Designing a nanobody against an archaeal peptidase C39 domain-containing protein

Target sequence, possibly one domain of the protein: MKLKVPFYKQKNKNDCGPTALQMVLEYLGEPHSREELMNLVYSDKSGVTWTLGLARAATNLGFKTEFYTICLDFNPENYKLDYYKKEADGVSSVKGKLKRLKIESHNLGVQMGERSLTLEELLSKISKDCIPIILLDWSKIKGTDDFIGHFVVIVGYDNKNVYVHNQEFHNPGAFISIDRELFDEARKSNGTDEDIVYIHRK

Starting nanobody, numbered sequentially along the chain: QVQLQESGGGLVQAGGSLRLSCAASGNSISNYNMGWYRQAPGKEREFVAAIDWEGLTFYADSVKGRFTISRDNAKNTVYLQMNSLKPEDTAVYYCASPSRGYWGQGTQVTVSS

The two are predicted to dock like this:
Amino acid sequence: MKLKVPFYKQKNKNDCGPTALQMVLEYLGEPHSREELMNLVYSDKSGVTWTLGLARAATNLGFKTEFYTICLDFNPENYKLDYYKKEADGVSSVKGKLKRLKIESHNLGVQMGERSLTLEELLSKISKDCIPIILLDWSKIKGTDDFIGHFVVIVGYDNKNVYVHNQEFHNPGAFISIDRELFDEARKSNGTDEDIVYIHRK
Amino acid sequence: QVQLQESGGGLVQAGGSLRLSCAASGNSISNYNMGWYRQAPGKEREFVAAIDWEGLTFYADSVKGRFTISRDNAKNTVYLQMNSLKPEDTAVYYCASPSRGYWGQGTQVTVSS
């Protein structure tokens, strides 16, 4: 199946999360500006895009959300990766900011699950009324070594492939086909915490 | 509004079979993703199987090869054929369309050794 999610390309290097959110919310019947979504996602002023921050932003706009991760708390293993060291450069108390984000998101009503989803269950939750944003290690998709965190929207699947909107700066594309095994590898890669957020139609 | 009613549960010996049915009323479910979920005493509810509106099926690893989900849109019904049942399959089984918020009341399946 393929869902007719609108496609937008990133305008700059740091808005892949808000752009993914924009595409999903418009599909679910409620267009929002990139600026509004940037403000909601970065309300803590850290400059760091958390997967949970995307859930909080959608929940602030009245959408029901589910967030799944294998590590709900601060994961220090991620910060052994150069990607996360660079992202955290100049950001004080990253651990404290994540803790506040978790508390705020829980109080707003984000449904949180700390567990691994199989690819089967992950895909089974997608419907015309429920669209996920997922964190992938894009280095696996590109065939390179160094972890690259990237948010994409899952817009379809079949027996062999997962289809995503890739809003990235350099090689954007709608309905990019990814082999199921490669997709499963990229979403489970060290550094992703298997993060996914599902956003439900109002 | 959709109402879901499960049937076909019961007591069965290990290695046996059961077929669960989920009859929907109030509206057609032909455009919905439908699934089976189960909850054993003292455990969280877990995914068992799902079938999308185009007929593509999904299974939990613990039931793959033993259980088969199917749908009959003309009868507005979803089925779960459960073969080679094990004591760990003992649970209340729920039919659902979770993205729509529709859940059945559940049917008990008990597998004795």

All structures and outcomes here were computed rather than measured, and reflect a model's assessment of the interface.

Step 1. The binder swap A50T was predicted to be very harmful. A50, in CDR2, had only grazed target S124, and with threonine there the model could not place the nanobody reliably. A light contact need not mean spare room, and this site may have been too tight for a branched side chain.

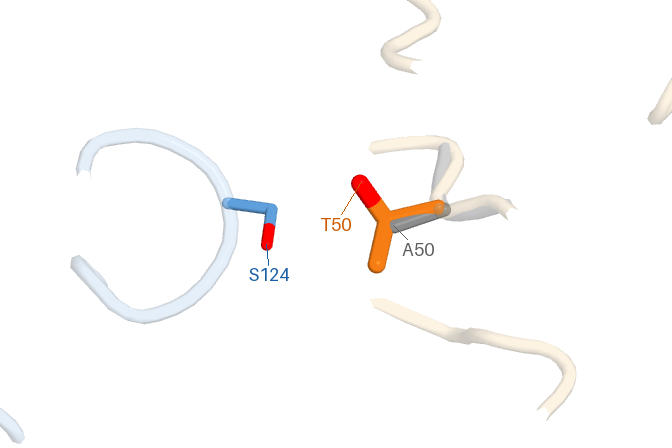
A50T beside target S124, with the old side chain in gray, the new one in orange and target residues in blue. In every panel, a dashed line is a polar contact in that particular model; the text follows the consensus of the predictions, so the two can differ.

Step 2. N33D with D52G ranked far lower. N33, in CDR1, had hydrogen-bonded to the backbone of target I126, and D52, in CDR2, to target Y157. The variant had no dependable pose. Aspartate lacks asparagine's amide donor and glycine has no side chain, so either swap could have cost a bond.

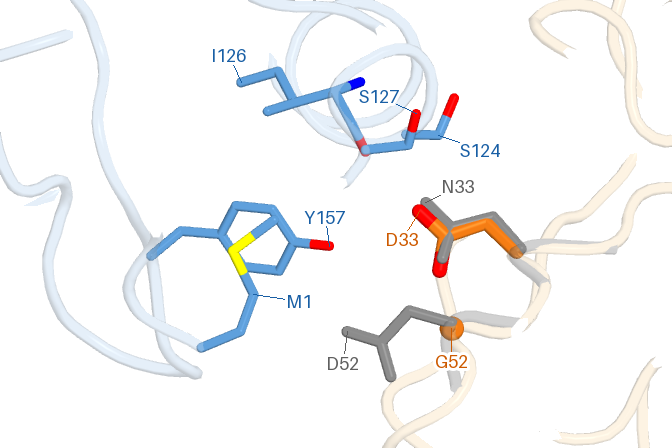
N33D and D52G with target S124, I126 and Y157.

Step 3. N33S and F58K made the modelled interaction much weaker, leaving its geometry uncertain. F58, in CDR2, had packed against target E120, L123, S124 and Y157. Lysine replaced that flat ring with a flexible, charged chain, while serine may have been too short for N33's backbone bond. Their effects could not be separated.

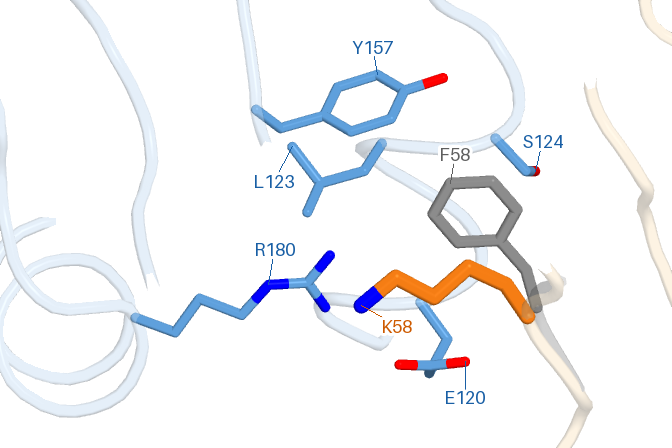
F58K near target E120, L123, S124 and Y157.

Step 4. With F58D alone, the nanobody was much less likely to bind, by the model. No convincing complex emerged. Aspartate probably could not cover target L123 and Y157 as the ring had, and it would have brought a negative charge close to target E120.

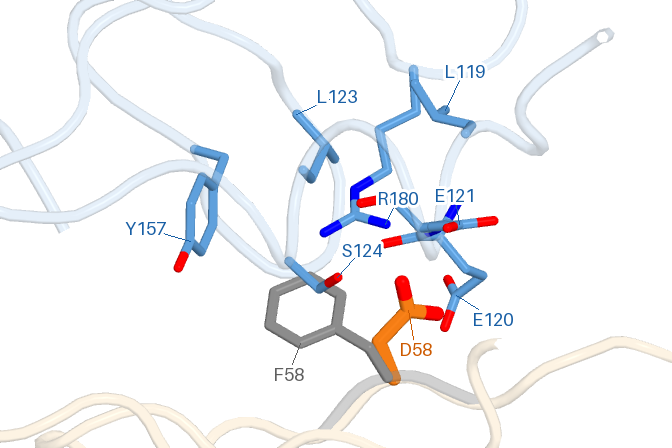
F58D with target E120, L123, S124 and Y157.

Step 5. Combining A50L and L56N ranked far lower and gave no trustworthy pose. Leucine added bulk beside target S124, where alanine had scarcely made contact. Asparagine put a polar group at CDR2 position 56, whose leucine had rested against target Y157 and D158. Crowding, lost nonpolar contact or both may have contributed.

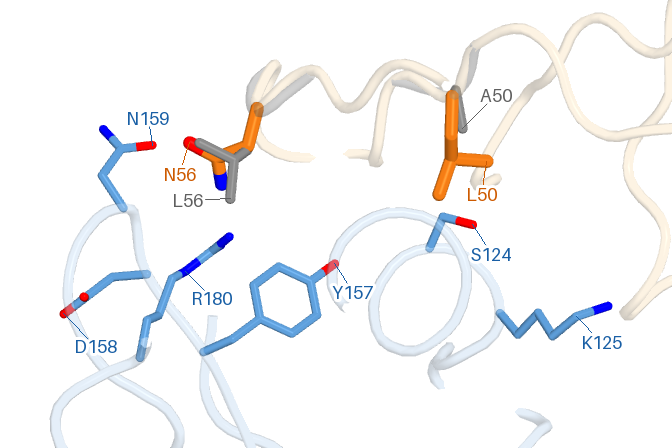
L56N and A50L near target S124, Y157 and D158.

Step 6. The CDR3 swaps S99K and R100Y were predicted to be strongly harmful. S99 had hydrogen-bonded to target S127, and R100 had formed a salt bridge with target D129. Lysine was much longer than serine and tyrosine lacked arginine's charge, but without a reliable pose neither could be singled out.

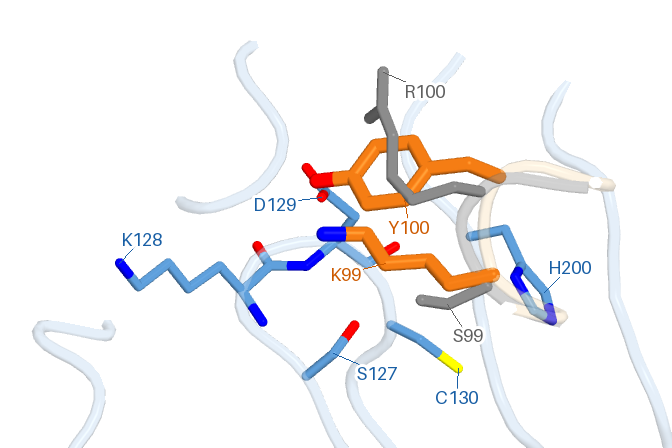
S99K and R100Y with target S127, K128 and D129.

Step 7. F58V with Y59R greatly weakened the modelled interaction, and the docking became uncertain. Valine kept position 58 nonpolar but offered less surface to target L123 and Y157. Its CDR2 neighbour Y59 had bonded to target E120 through its own backbone, so any harm from arginine would probably have been indirect.

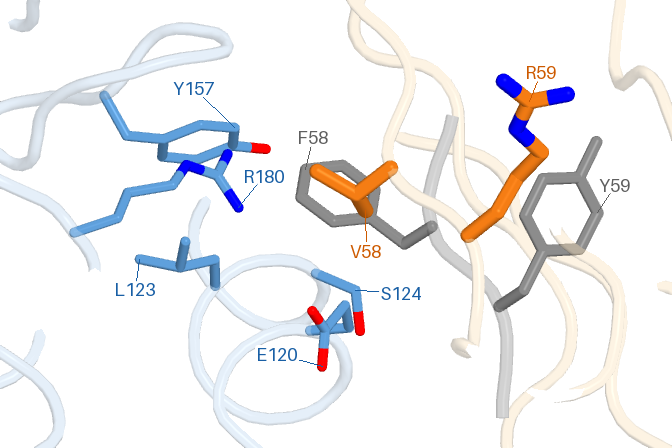
F58V and Y59R near target E120, L123 and Y157.

Step 8. A50S ranked far below the working design, which was still the starting sequence. Serine added only a hydroxyl next to target S124, yet the model found no settled pose. Taken with the threonine and leucine variants, this suggested a site suited to a very small, nonpolar side chain.

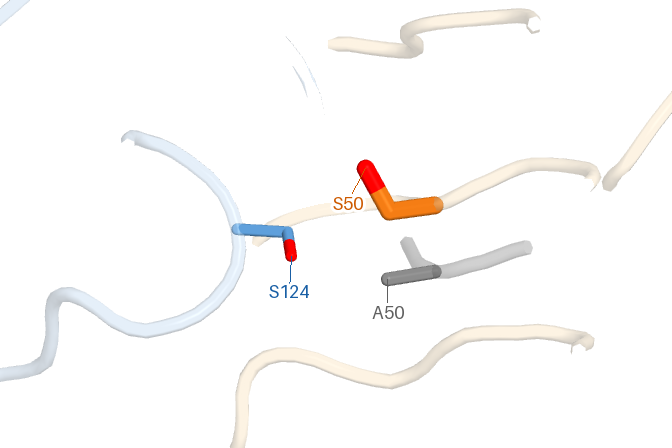
A50S beside target S124.

Step 9. N31D and W53D left the nanobody far less likely to bind, by the model. N31, in CDR1, had brushed target K128, while W53, in CDR2, had lain against target M1, L3 and K128. The nearby lysine might have welcomed negative charge, but no credible pose resulted. Placing two more carboxylates near the binder's D52 and E54 may have been unfavorable.

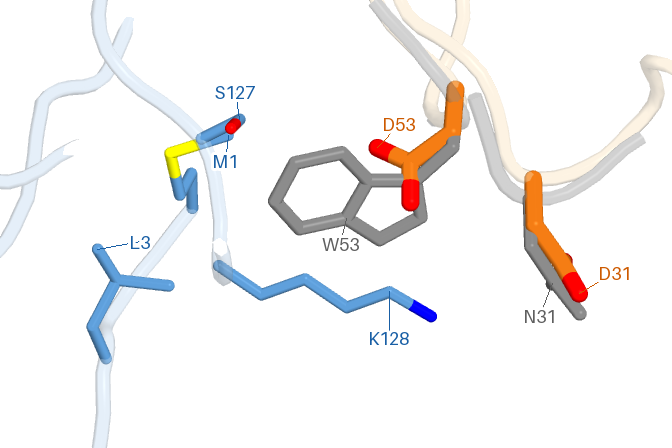
W53D and N31D with target M1, L3 and K128.

Step 10. The modelled interaction became much weaker with S99L and R100E, and the nanobody's position was unresolved. Leucine put bulk where serine had bonded to target S127. Glutamate reversed the charge facing target D129, plausibly turning attraction into repulsion, though the pairing left the cause open.

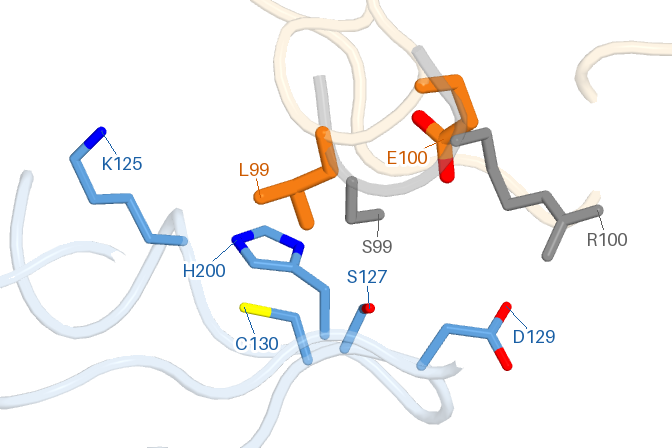
S99L and R100E near target S127 and D129.

Step 11. S99R by itself was predicted to be very harmful, again without a dependable pose. Arginine replaced the small residue that had bonded to target S127. Lysine and leucine had appeared here in poorly ranked pairs, so excess size was a reasonable common explanation.

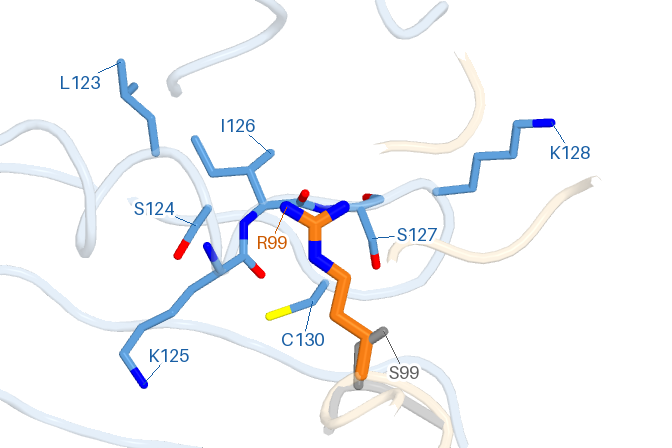
S99R with target K125, S127 and K128.

Step 12. F58Y ranked far lower. Tyrosine preserved the ring that had sat against target E120, L123, S124 and Y157, yet the model could no longer place the binder with confidence. The patch apparently needed a close nonpolar fit, with little tolerance for an added hydroxyl.

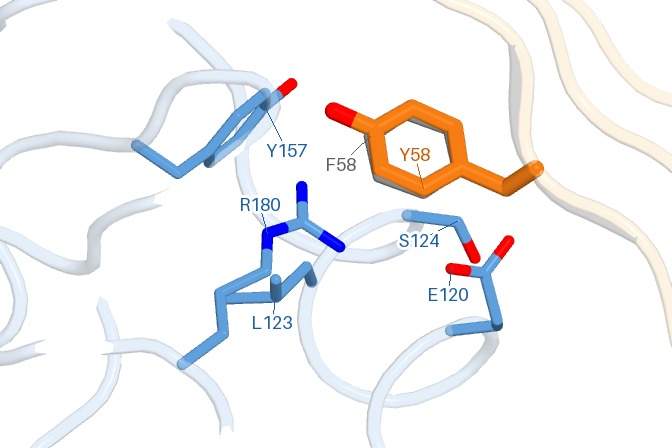
F58Y near target E120, L123, S124 and Y157.

Step 13. W53T was predicted to be helpful and became the working design. Tryptophan's packing against target M1, L3 and K128 disappeared, and threonine made no lasting contact. Binder R100 also came close to the like-charged target K128. These contacts did not explain the gain. Perhaps a smaller, uncharged residue let the loop sit more comfortably.

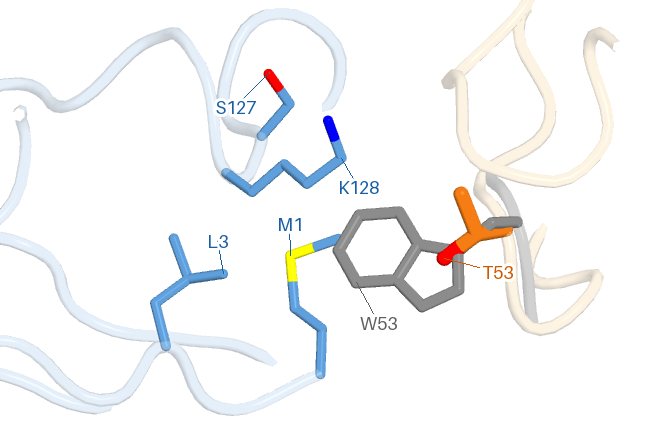
W53T with target M1, L3 and K128.

Step 14. On that background, E54V with R100H made the modelled interaction far weaker. E54, in CDR2, had hydrogen-bonded to the backbone of target M1, which valine's side chain could not do. Histidine, usually neutral, was unlikely to keep R100's salt bridge to target D129. With no reliable pose, the responsible swap remained unknown.

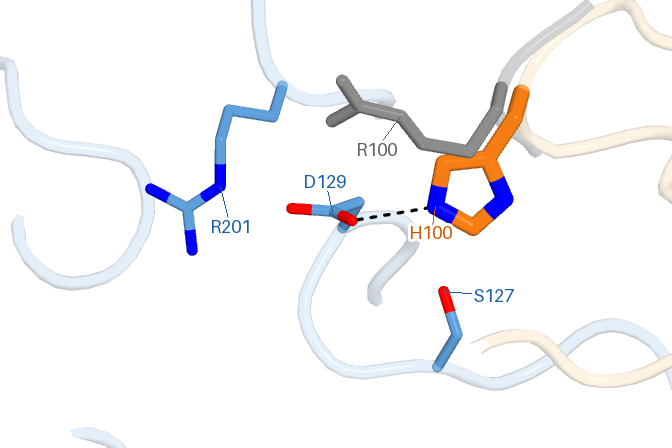
R100H near target S127, D129 and R201.

Step 15. N31L and T57K ranked well below the working design, with a large drop and no convincing complex. N31 had only skimmed target K128, and T57, in CDR2, target E120. Lysine might have paired with that glutamate, and such faint starting contacts did little to explain the loss.

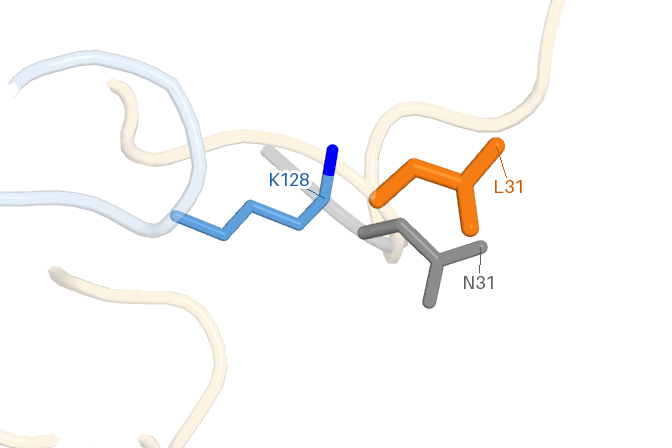
N31L beside target K128.

Step 16. L56I with P98I was more likely to bind, by the model, and both swaps were carried forward. I56 kept contact with target Y157 but not D158. In CDR3, P98 had made no steady contact, whereas I98 packed against target S124 and K125. Binder N33 gained a hydrogen bond to the backbone of target S124, and framework residue F47 reached target E120. Meanwhile, binder S99 lost its bond to target S127, and R100 stopped packing on target D129 but kept the salt bridge. The new packing at 98 was a plausible source of the gain, though it was not tested alone.

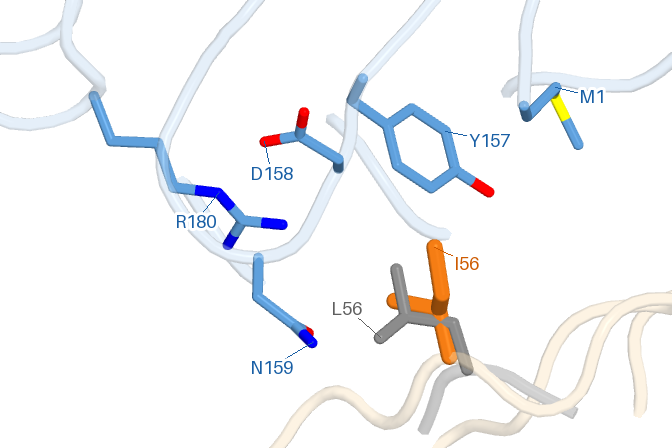
L56I with target Y157, D158 and N159.

Step 17. Together, F58L and I98L were predicted to be very harmful, and both were discarded. L58 touched the same target residues as phenylalanine had, while L98 kept target S124 but lost K125. The binder's framework Y37 even gained packing and a hydrogen bond with target E121. The contacts explained little of so large a fall, although leucine may have fitted one or both sites less snugly.

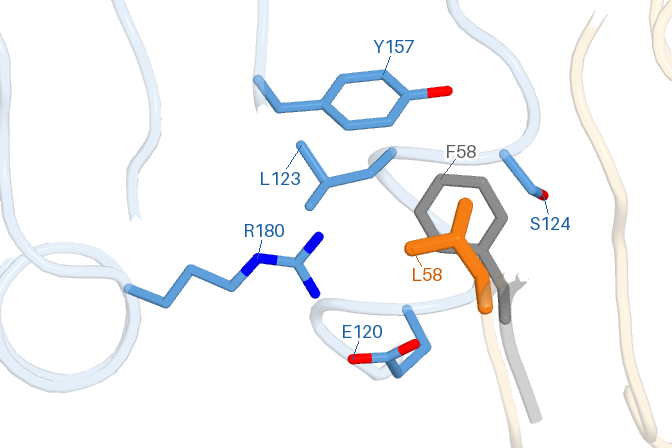
F58L near target E120, L123, S124 and Y157.

Step 18. I56L with R100N ranked higher and replaced the working design. The restored L56 packed on target Y157, as isoleucine had. N100 gave up the salt bridge to target D129 and made no steady contact, and binder D52 stopped packing against target M1. No new contact at either swapped position accounted for the gain, but the salt bridge was evidently dispensable in this design.

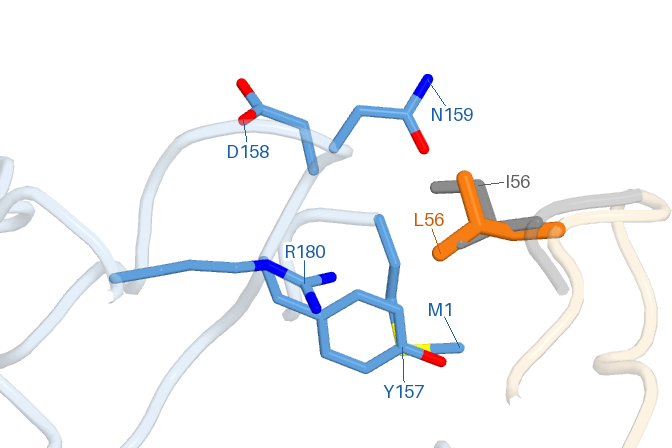
I56L with target Y157, D158 and N159.

The design from step 18 was the best overall. It differed from the start by W53T, P98I and R100N, ranked far higher, and had a confidently predicted interface.

Final sequence: QVQLQESGGGLVQAGGSLRLSCAASGNSISNYNMGWYRQAPGKEREFVAAIDTEGLTFYADSVKGRFTISRDNAKNTVYLQMNSLKPEDTAVYYCASISNGYWGQGTQVTVSS

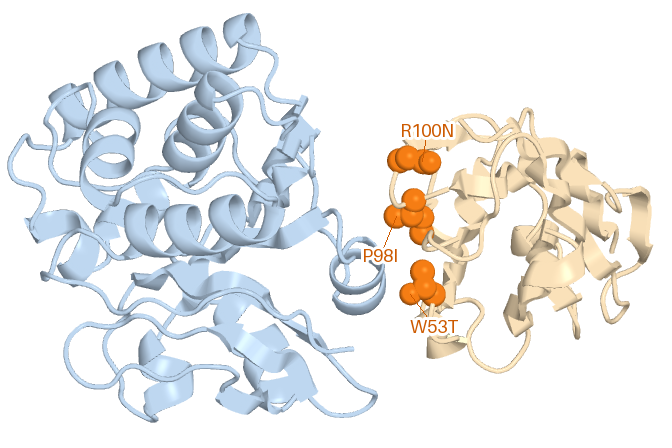
The whole final complex, with the target in pale blue, the binder in pale orange and side chains that differ from the start as orange spheres.

For this target, the predictions favored close packing against the helical stretch from E120 to K125 and the strand residue Y157. Binder F58 covered both, and every variant that replaced it ranked far lower, even the one with tyrosine alone. Binder F47 packed on target E120, E121 and S124, leucine or isoleucine at 56 met target Y157, and I98 lay against target K125. Binder E54 rested on target M1.

Hydrogen bonds surrounded this packing: binder N33 to the backbone of target S124 and I126, binder Y37 to target E121, binder D52 to target Y157, and the backbone of binder Y59 to target E120. None was tested in isolation, so keeping them is the cautious choice.

Elsewhere on the binder, the predictions favored modest side chains: alanine at 50, serine at 99, threonine over tryptophan at 53 and, alongside L56, asparagine at 100. They argued against any added bulk or hydroxyl at 50, a long side chain at 99 and any departure from phenylalanine at 58.